Tuning a nanobody against a Thermus DUF5615 protein

The starting design is a nanobody modelled with all three CDR loops against its target, a DUF5615 domain-containing protein from Thermus.

Target: MRLLLDENVERALFLGLKRRHPGLDVVRVVDVGLGGRSDAEVLEWAAREGRVLVSRDHATLSAEAARRIEEGRPMSGLILLRRGVGVGRILEDLELLLTAARPGELENAILYLPF

Starting nanobody: QLQLVETGGGLVKPGGSLRLSCVVSGFTLRFYGIAWVRQAPGKELEWVSSIFAITGEIYYEDSVKGRFTISTDNAKNTLYLQMSSLKPEDTAVYYCARDGINRGIFDYWGQGTQVTVSS

The predicted pose of the binder on its target:
């Protein structure tokens, strides 16, 4: 599983993932030149790169992802982090997903963490 | 593409039992919160029970605790509700529904199955 962390995701989550899973392919939107880009642009880039996008929940991203699926445009997966939940609980549930998901199971899926 | 299909409803006497099934397709059940929600005649929708298979978390509405059991068979992508000690106030259409981004706000629904508890 290859991850892309949106710019609204805490740096502590990125560092926690790298520490606990040093072989995990995870990059941040800000580190790949996508800072300040629209949700549609970030989703399209993630899809072309075969990356699951991880982002804090917000209405414009949810709406854009739903529109993309309705239009039949491919998505490698979207993980939305519920508002008001700390990094520790998110990291636990994300690790469950990283170990449990089979290849292709997140294709065109929108998941919510914590579970 | 995404589909939830309920079965197992019917007419039963007070004190009886029924097992409802919900077969899902188009998504992997174990990654989502799935719920039973019911609507009695002339009433608003009422959440009954939820399960989050990947975490093992299970929740029940107070009036059904001890009488209803929610479970899944992940290999069959199927959700169950075992109902026991049924009462006339359990009469409703029972829906399975997938939790969306906010828990308790459901993004996909089945068509429902009728449960009638009557003498």
């Amino acid at each position: 599983m290859r991850l892309l962390l949106d710019e609204n995701v805490e740096r502590a989550l990125f560092l926690g993932l790298k520490r606990r899973h040093p072989g995990l392919d995870v990059v941040r939107v800000v580190d790949v030149g996508l800072g300040g880009r629209s949700d549609a642009e970030v989703l399209e880039w993630a899809a072309r790169e075969g990356r699951v996008l991880v982002s804090r929940d917000h209405a414009t991203l949810s709406a854009e992802a739903a529109r993309r699926i309705e239009e039949g445009r491919p998505m490698s997966g979207l993980i939305l982090l519920r508002r008001g939940v700390g990094v520790g609980r998110i990291l636990e549930d994300l690790e469950l997903l990283l170990t449990a998901a089979r290849p292709g199971e997140l294709e065109n899926a929108i998941l919510y963490l914590p579970f | 593409q995404l589909q939830l299909v309920e079965t197992g409803g019917g007419l039963v006497k007070p004190g009886g039992s029924l097992r409802l099934s919900c077969v899902v397709s188009g998504f992997t059940l174990r990654f989502y919160g799935i719920a039973w929600v019911r609507q009695a005649p002339g009433k608003e929708l009422e959440w009954v029970s939820s399960i989050f298979a990947i975490t093992g978390e299970i929740y029940y509405e107070d009036s059904v605790k001890g009488r209803f059991t929610i479970s899944t068979d992940n290999a069959k992508n199927t959700l169950y509700l075992q109902m026991s000690s049924l009462k006339p106030e359990d009469t409703a259409v029972y829906y399975c529904a997938r939790d969306g981004i906010n828990r308790g706000i459901f993004d996909y629904w089945g068509q429902g199955t009728q449960v009638t508890v009557s003498s």

In CDR1, Phe31 rests against target Leu97, Ala101, Glu105 and Leu111, Tyr32 also touches that Leu111, and Arg30 forms a salt bridge with target Glu105. In CDR2, Phe52, Ile54 and Thr55 gather around target Phe115. In CDR3, Ile101 lies against target Asp57 and Tyr112, while Arg103 hydrogen-bonds to the backbone of target Phe115.

All structures and outcomes here are computed rather than measured, with each design judged at its predicted interface. Numbering runs sequentially along each chain, without an antibody scheme. Each mutant is built on the template, the best nanobody so far.

What happens on changing Tyr32 to Asp and Arg103 to Leu?

Result: Predicted affinity decreases, and the model finds no reliable placement. Charged Asp seems a poor partner for target Leu111, and a Leu side chain cannot hydrogen-bond to target Phe115. Either change could be responsible.

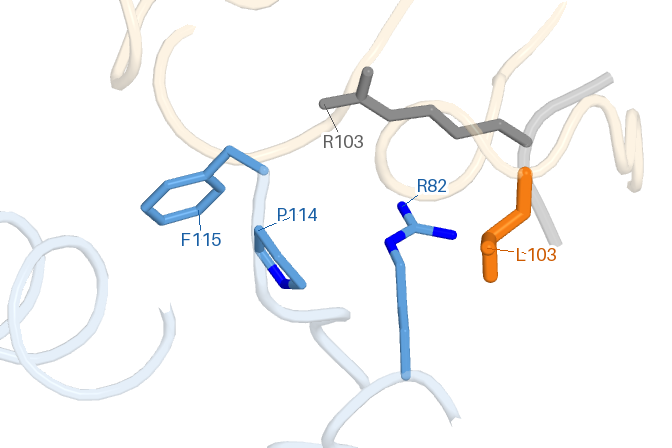
Arg103 to Leu, overlaid on the template pose near target Arg82, Pro114 and Phe115, with the old side chain gray, the new orange and target residues blue. The close-ups each come from a single predicted structure, whose polar contacts are dashed; some don't hold up in repeat predictions, and the text doesn't count them.

What does changing Thr55 to Lys do in CDR2?

Result: Computed binding stays about level, so the template stands. Lys keeps the contact with target Phe115 and adds a salt bridge to target Asp93, but also approaches target Arg89. Attraction and repulsion may cancel.

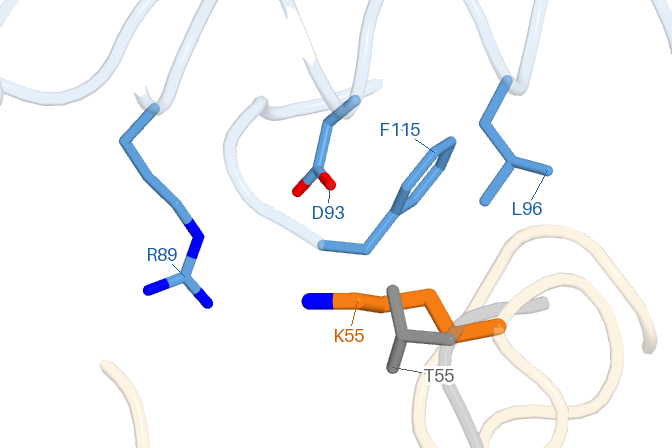
Thr55 to Lys beside target Arg89, Asp93 and Phe115.

How does CDR2 respond to Ile54 to Tyr with Glu57 to Gln?

Result: The mutant underperforms in silico, and its pose is uncertain. Ile54 fits against target Leu97, Ala100 and Phe115, a nonpolar patch where Tyr may be too bulky. Glu57 has no steady contact, though its change could also matter.

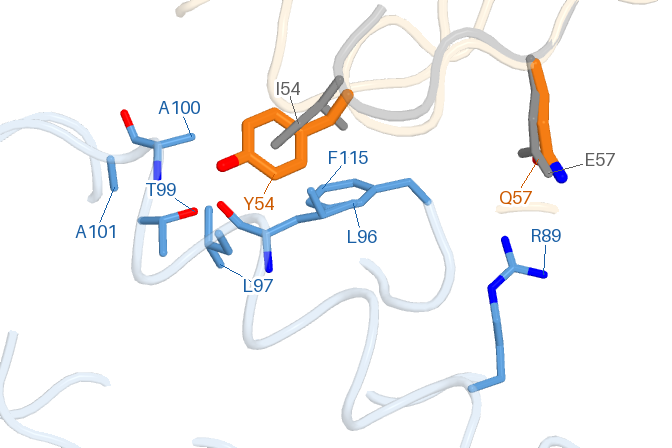
Ile54 to Tyr and Glu57 to Gln, overlaid on the template pose near target Leu97, Ala100 and Phe115.

What about Arg30 to Phe in CDR1 with Gly100 to Tyr in CDR3?

Result: Computed binding goes down, with no dependable pose. Phe cannot reproduce the salt bridge to target Glu105. Gly100 only grazes target Arg82 and Tyr112, but there may be no room for a ring in its place.

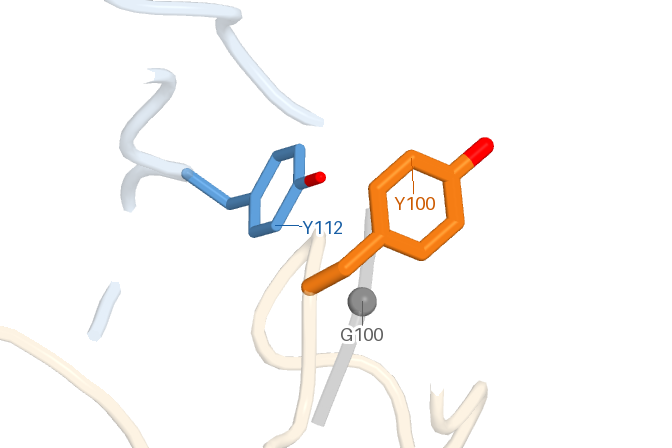
Gly100 to Tyr, overlaid on the template pose near target Tyr112.

What follows from Arg30 to His and Arg103 to Phe?

Result: The pair is predicted to diminish binding, and the complex is left ill defined. These arginines sit near like charges, target Arg102 and Arg89 respectively, but their hydrogen bonds and the Arg30 salt bridge may outweigh that repulsion.

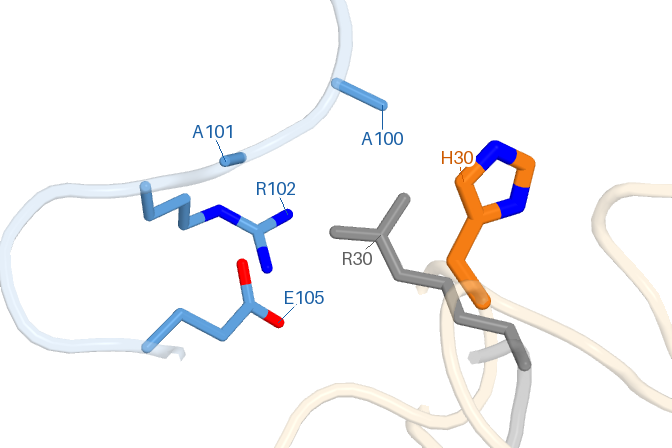
Arg30 to His beside target Ala100, Arg102 and Glu105.

How do Phe31 to Leu and Tyr32 to Met fare in CDR1?

Result: This mutant is less likely to bind, by the model, which cannot place it securely. Both new side chains are hydrophobic, so the surface around target Leu111 may need the breadth of at least one aromatic ring.

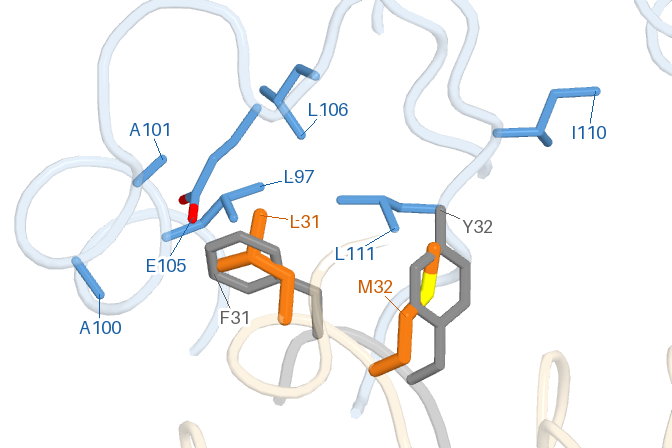
Phe31 to Leu and Tyr32 to Met beside target Leu97, Ala101 and Leu111.

What comes of combining Phe31 to Gln with Ile54 to Phe?

Result: Predicted affinity falls, and no clear pose emerges. Both original residues touch target Leu97. Gln brings a polar amide to this greasy patch while Phe adds bulk, and their effects cannot be separated.

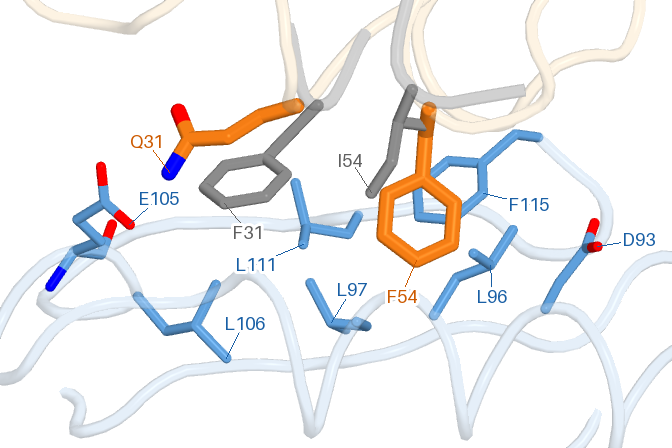
Phe31 to Gln and Ile54 to Phe, overlaid on the template pose near target Leu97, Leu111 and Phe115.

And Phe31 to Asn with Tyr32 to Met?

Result: Computed binding drops, again without a trustworthy pose. Both rings that cover target Leu111 are gone, and small, polar Asn probably replaces little of that packing.

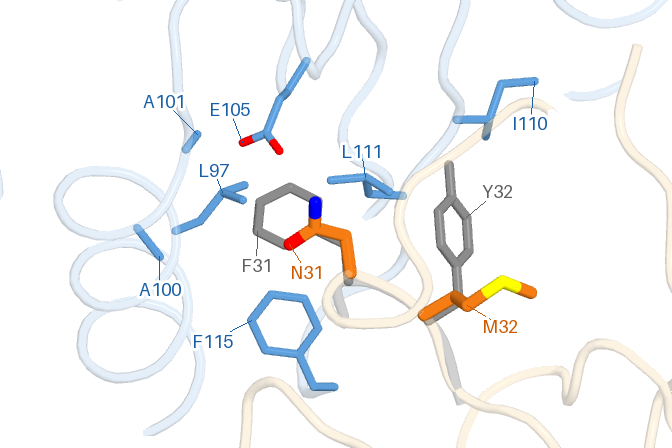
Phe31 to Asn and Tyr32 to Met, overlaid on the template pose near target Leu97 and Leu111.

What is the effect of Thr28 to Ser in CDR1?

Result: Predicted affinity is essentially unchanged, and Thr stays. Ser turns a glancing contact with target Glu105 into a hydrogen bond, and binder Arg30 packs against that glutamate too. However, binder Phe52 leaves target Phe115, perhaps offsetting the gain.

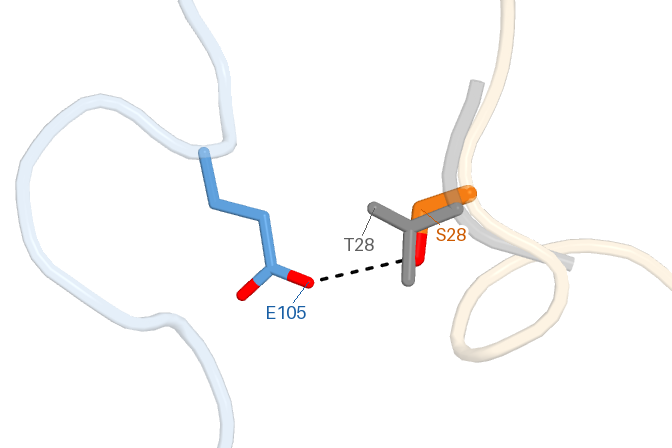
Thr28 to Ser beside target Glu105.

How does CDR1 take Arg30 to Leu with Phe31 to Val?

Result: The mutant underperforms in silico and has no convincing placement. Leu has no charge to pair with target Glu105, and Val is probably too short to span target Leu97 and Leu111 as Phe does.

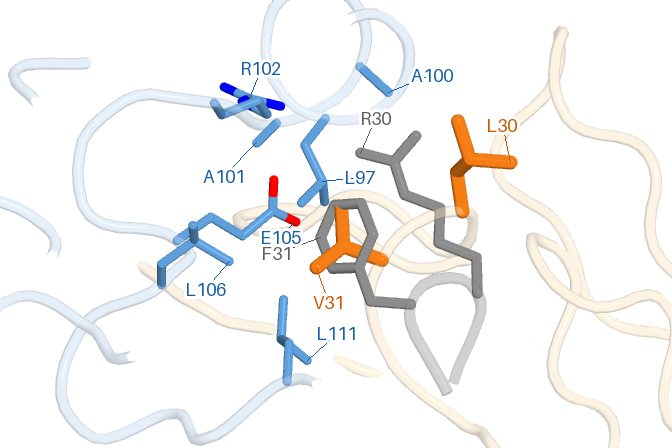
Arg30 to Leu and Phe31 to Val beside target Leu97, Glu105 and Leu111.

What about Ile34 to Met in CDR1 with Asp99 to Glu in CDR3?

Result: Predicted affinity increases greatly, and this mutant becomes the template. Neither original residue holds a steady contact, but Glu99, one carbon longer than Asp, reaches target Arg82 in a salt bridge. Binder Ile101 and Arg103 now pack against that arginine, and binder Tyr32 against target Tyr112. The bridge is a plausible cause, although Met34, still without steady contact, may help from within the fold.

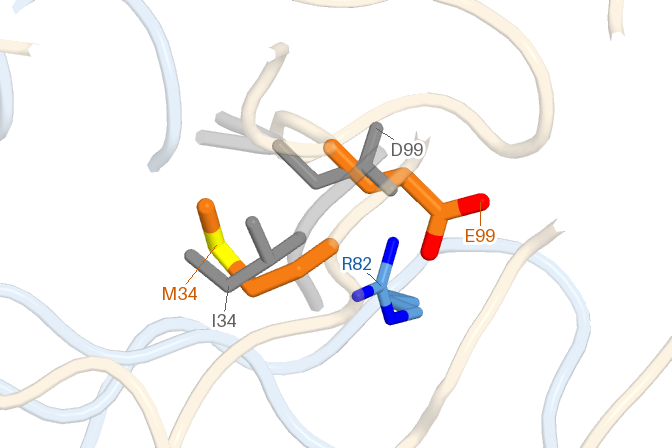
Ile34 to Met and Asp99 to Glu, shown with target Arg82.

What happens with Thr55 to Lys plus Phe106 to Tyr, the latter in CDR3?

Result: Computed binding goes down. Lys55 again sits near target Asp93 and Arg89, and neither ring at binder position 106 makes steady contact. Binder Glu99 and Gly100 lose their bonds to target Arg82, and binder Tyr32 leaves target Tyr112. Since Lys55 alone is neutral on the earlier template, Tyr106 may be unsettling CDR3, but it is not tested alone.

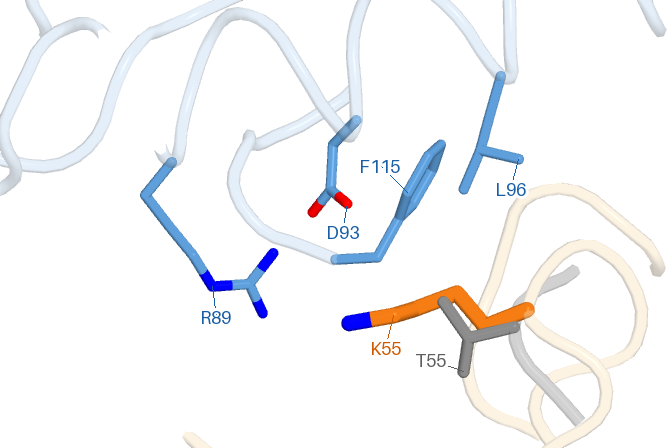
Thr55 to Lys beside target Arg89, Asp93, Leu96 and Phe115.

What does Phe52 to Ile do in CDR2?

Result: This change is predicted to boost binding greatly, and it joins the template. Ile still touches target Phe115, while binder Phe31 gains that contact and gives up target Leu106. The smaller, branched side chain may let CDR1 and CDR2 close more snugly around the target's ring.

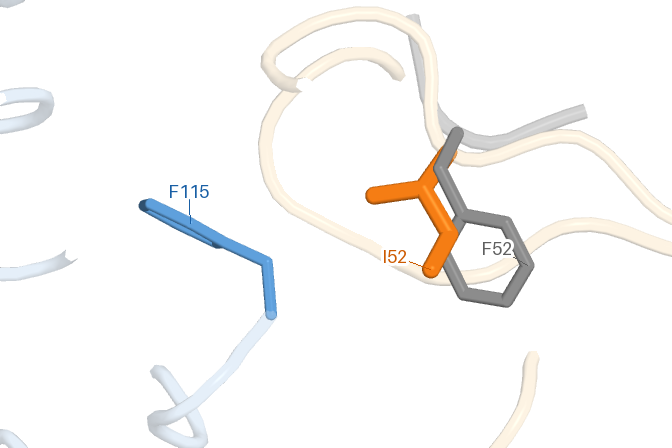
Phe52 to Ile beside target Phe115.

How does CDR3 respond to Arg103 to Pro?

Result: Predicted affinity decreases. In this template, Arg103 lies along target Arg82, despite their like charges, and hydrogen-bonds to the backbone of target Phe115. Pro merely brushes that arginine and loses the bond, which likely accounts for the decline.

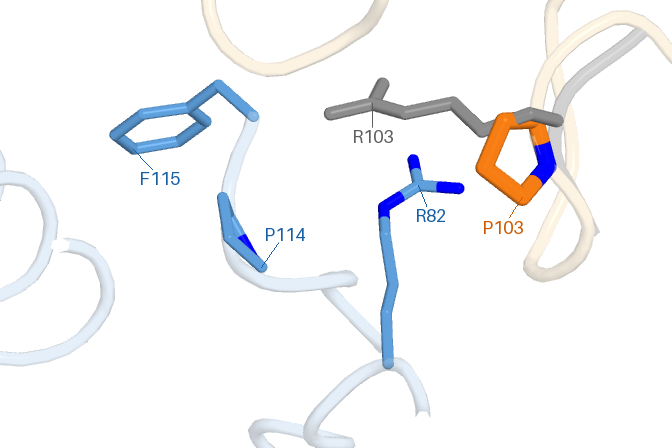
Arg103 to Pro beside target Arg82, Pro114 and Phe115.

How does CDR1 respond to Tyr32 to Pro?

Result: Computed binding goes down sharply, and the pose becomes unreliable. The template's Tyr32 packs against target Leu111 and Tyr112 and hydrogen-bonds to the backbone of target Ile110. Pro lacks both the aromatic ring and a hydrogen-bond donor, and may also distort the loop.

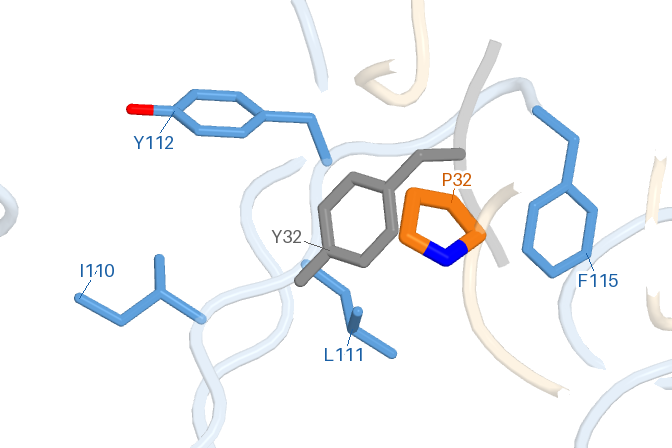
Tyr32 to Pro beside target Ile110, Leu111 and Tyr112.

What follows from Thr55 to Phe with Arg103 to Glu?

Result: The mutant is far less likely to bind, by the model, and its placement is doubtful. Phe may crowd target Phe115, while a Glu side chain cannot donate a hydrogen bond to that residue's backbone.

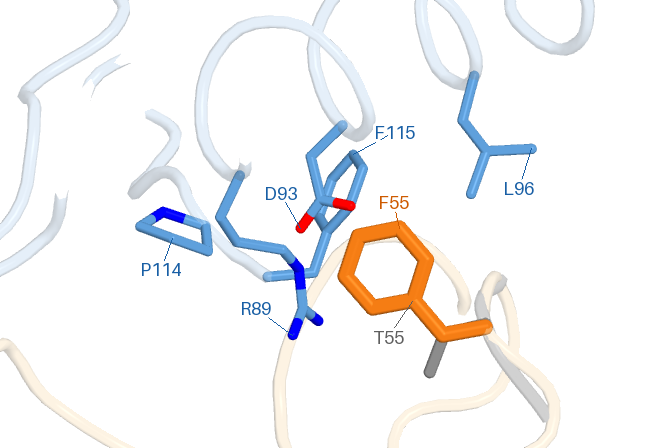
Thr55 to Phe, overlaid on the template pose near target Asp93, Leu96 and Phe115.

What if Arg103 to Glu comes with Arg30 to Ala instead?

Result: Predicted affinity decreases steeply. Ala30 gives up the links to target Ala100 and Glu105. Glu103 loses the bond to target Phe115 and hardly meets target Arg82, despite their opposite charges. Binder Phe31 and Ile101 also lose packing on target Phe115 and Arg82 respectively, so the disturbance seems to spread.

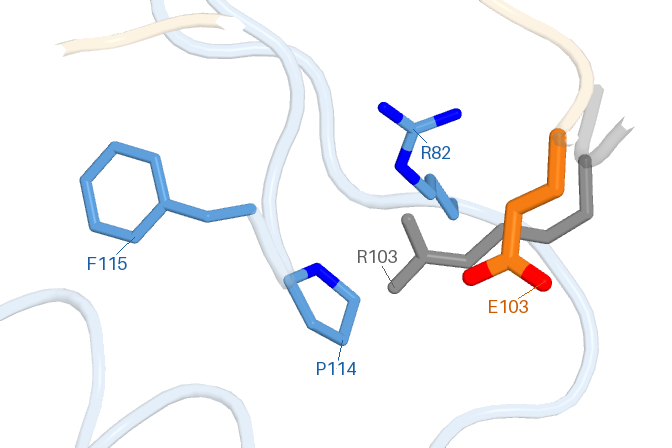
Arg103 to Glu beside target Arg82, Pro114 and Phe115.

What comes of Ile54 to Met with Thr55 to Lys in CDR2?

Result: Computed binding goes up, and both changes are kept. Met touches target Leu96, Ala100 and Phe115, just as the template's Ile does. Lys55 trades contact with target Phe115 for packing and a salt bridge with target Asp93, this time without nearing target Arg89. Flexible Met may help Lys settle, but neither change is isolated on this template.

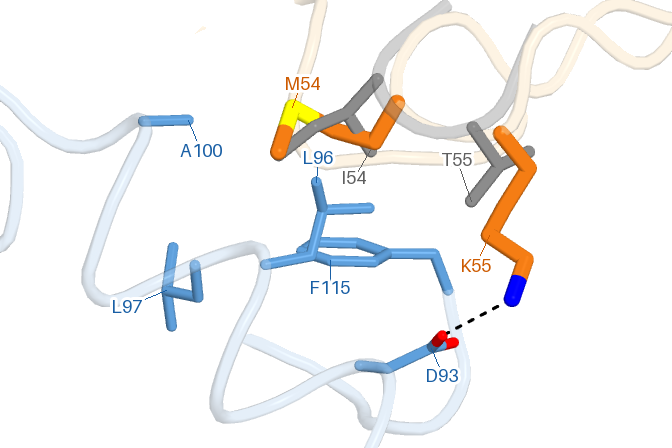
Ile54 to Met and Thr55 to Lys beside target Asp93, Leu96, Ala100 and Phe115.

This mutant is the best of the series and far outperforms the start in silico, with a confidently predicted interface. It carries Ile34 to Met, Phe52 to Ile, Ile54 to Met, Thr55 to Lys and Asp99 to Glu.

Final nanobody: QLQLVETGGGLVKPGGSLRLSCVVSGFTLRFYGMAWVRQAPGKELEWVSSIIAMKGEIYYEDSVKGRFTISTDNAKNTLYLQMSSLKPEDTAVYYCAREGINRGIFDYWGQGTQVTVSS

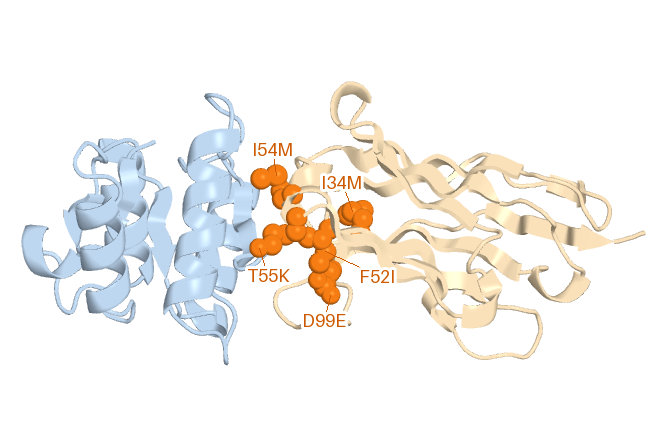
The whole final complex, with the target pale blue, the binder pale orange and side chains that differ from the start as orange spheres.

The predictions favor a binder with a hydrophobic center. Aromatic Phe31 and Tyr32 cover the surface around target Leu97, Leu111 and Tyr112, while the binder's medium-sized, nonpolar Ile52 and Met54 flank target Phe115. Binder Ile101 adds packing against target His58, Leu80, Arg82 and Tyr112.

Around that center, they favor long charged side chains: binder Arg30, Lys55 and Glu99 pair with target Glu105, Asp93 and Arg82 respectively, although the value of Lys55 appears to depend on its surroundings. Binder Arg103 is preferred despite a nearby like charge, probably for its packing and its hydrogen bond to the target backbone.

They disfavor Pro at binder positions 32 and 103. On the less direct evidence of paired changes, they also argue against replacing binder Arg30, making position 31 smaller or polar, and introducing aromatic rings at positions 54, 55 or 100.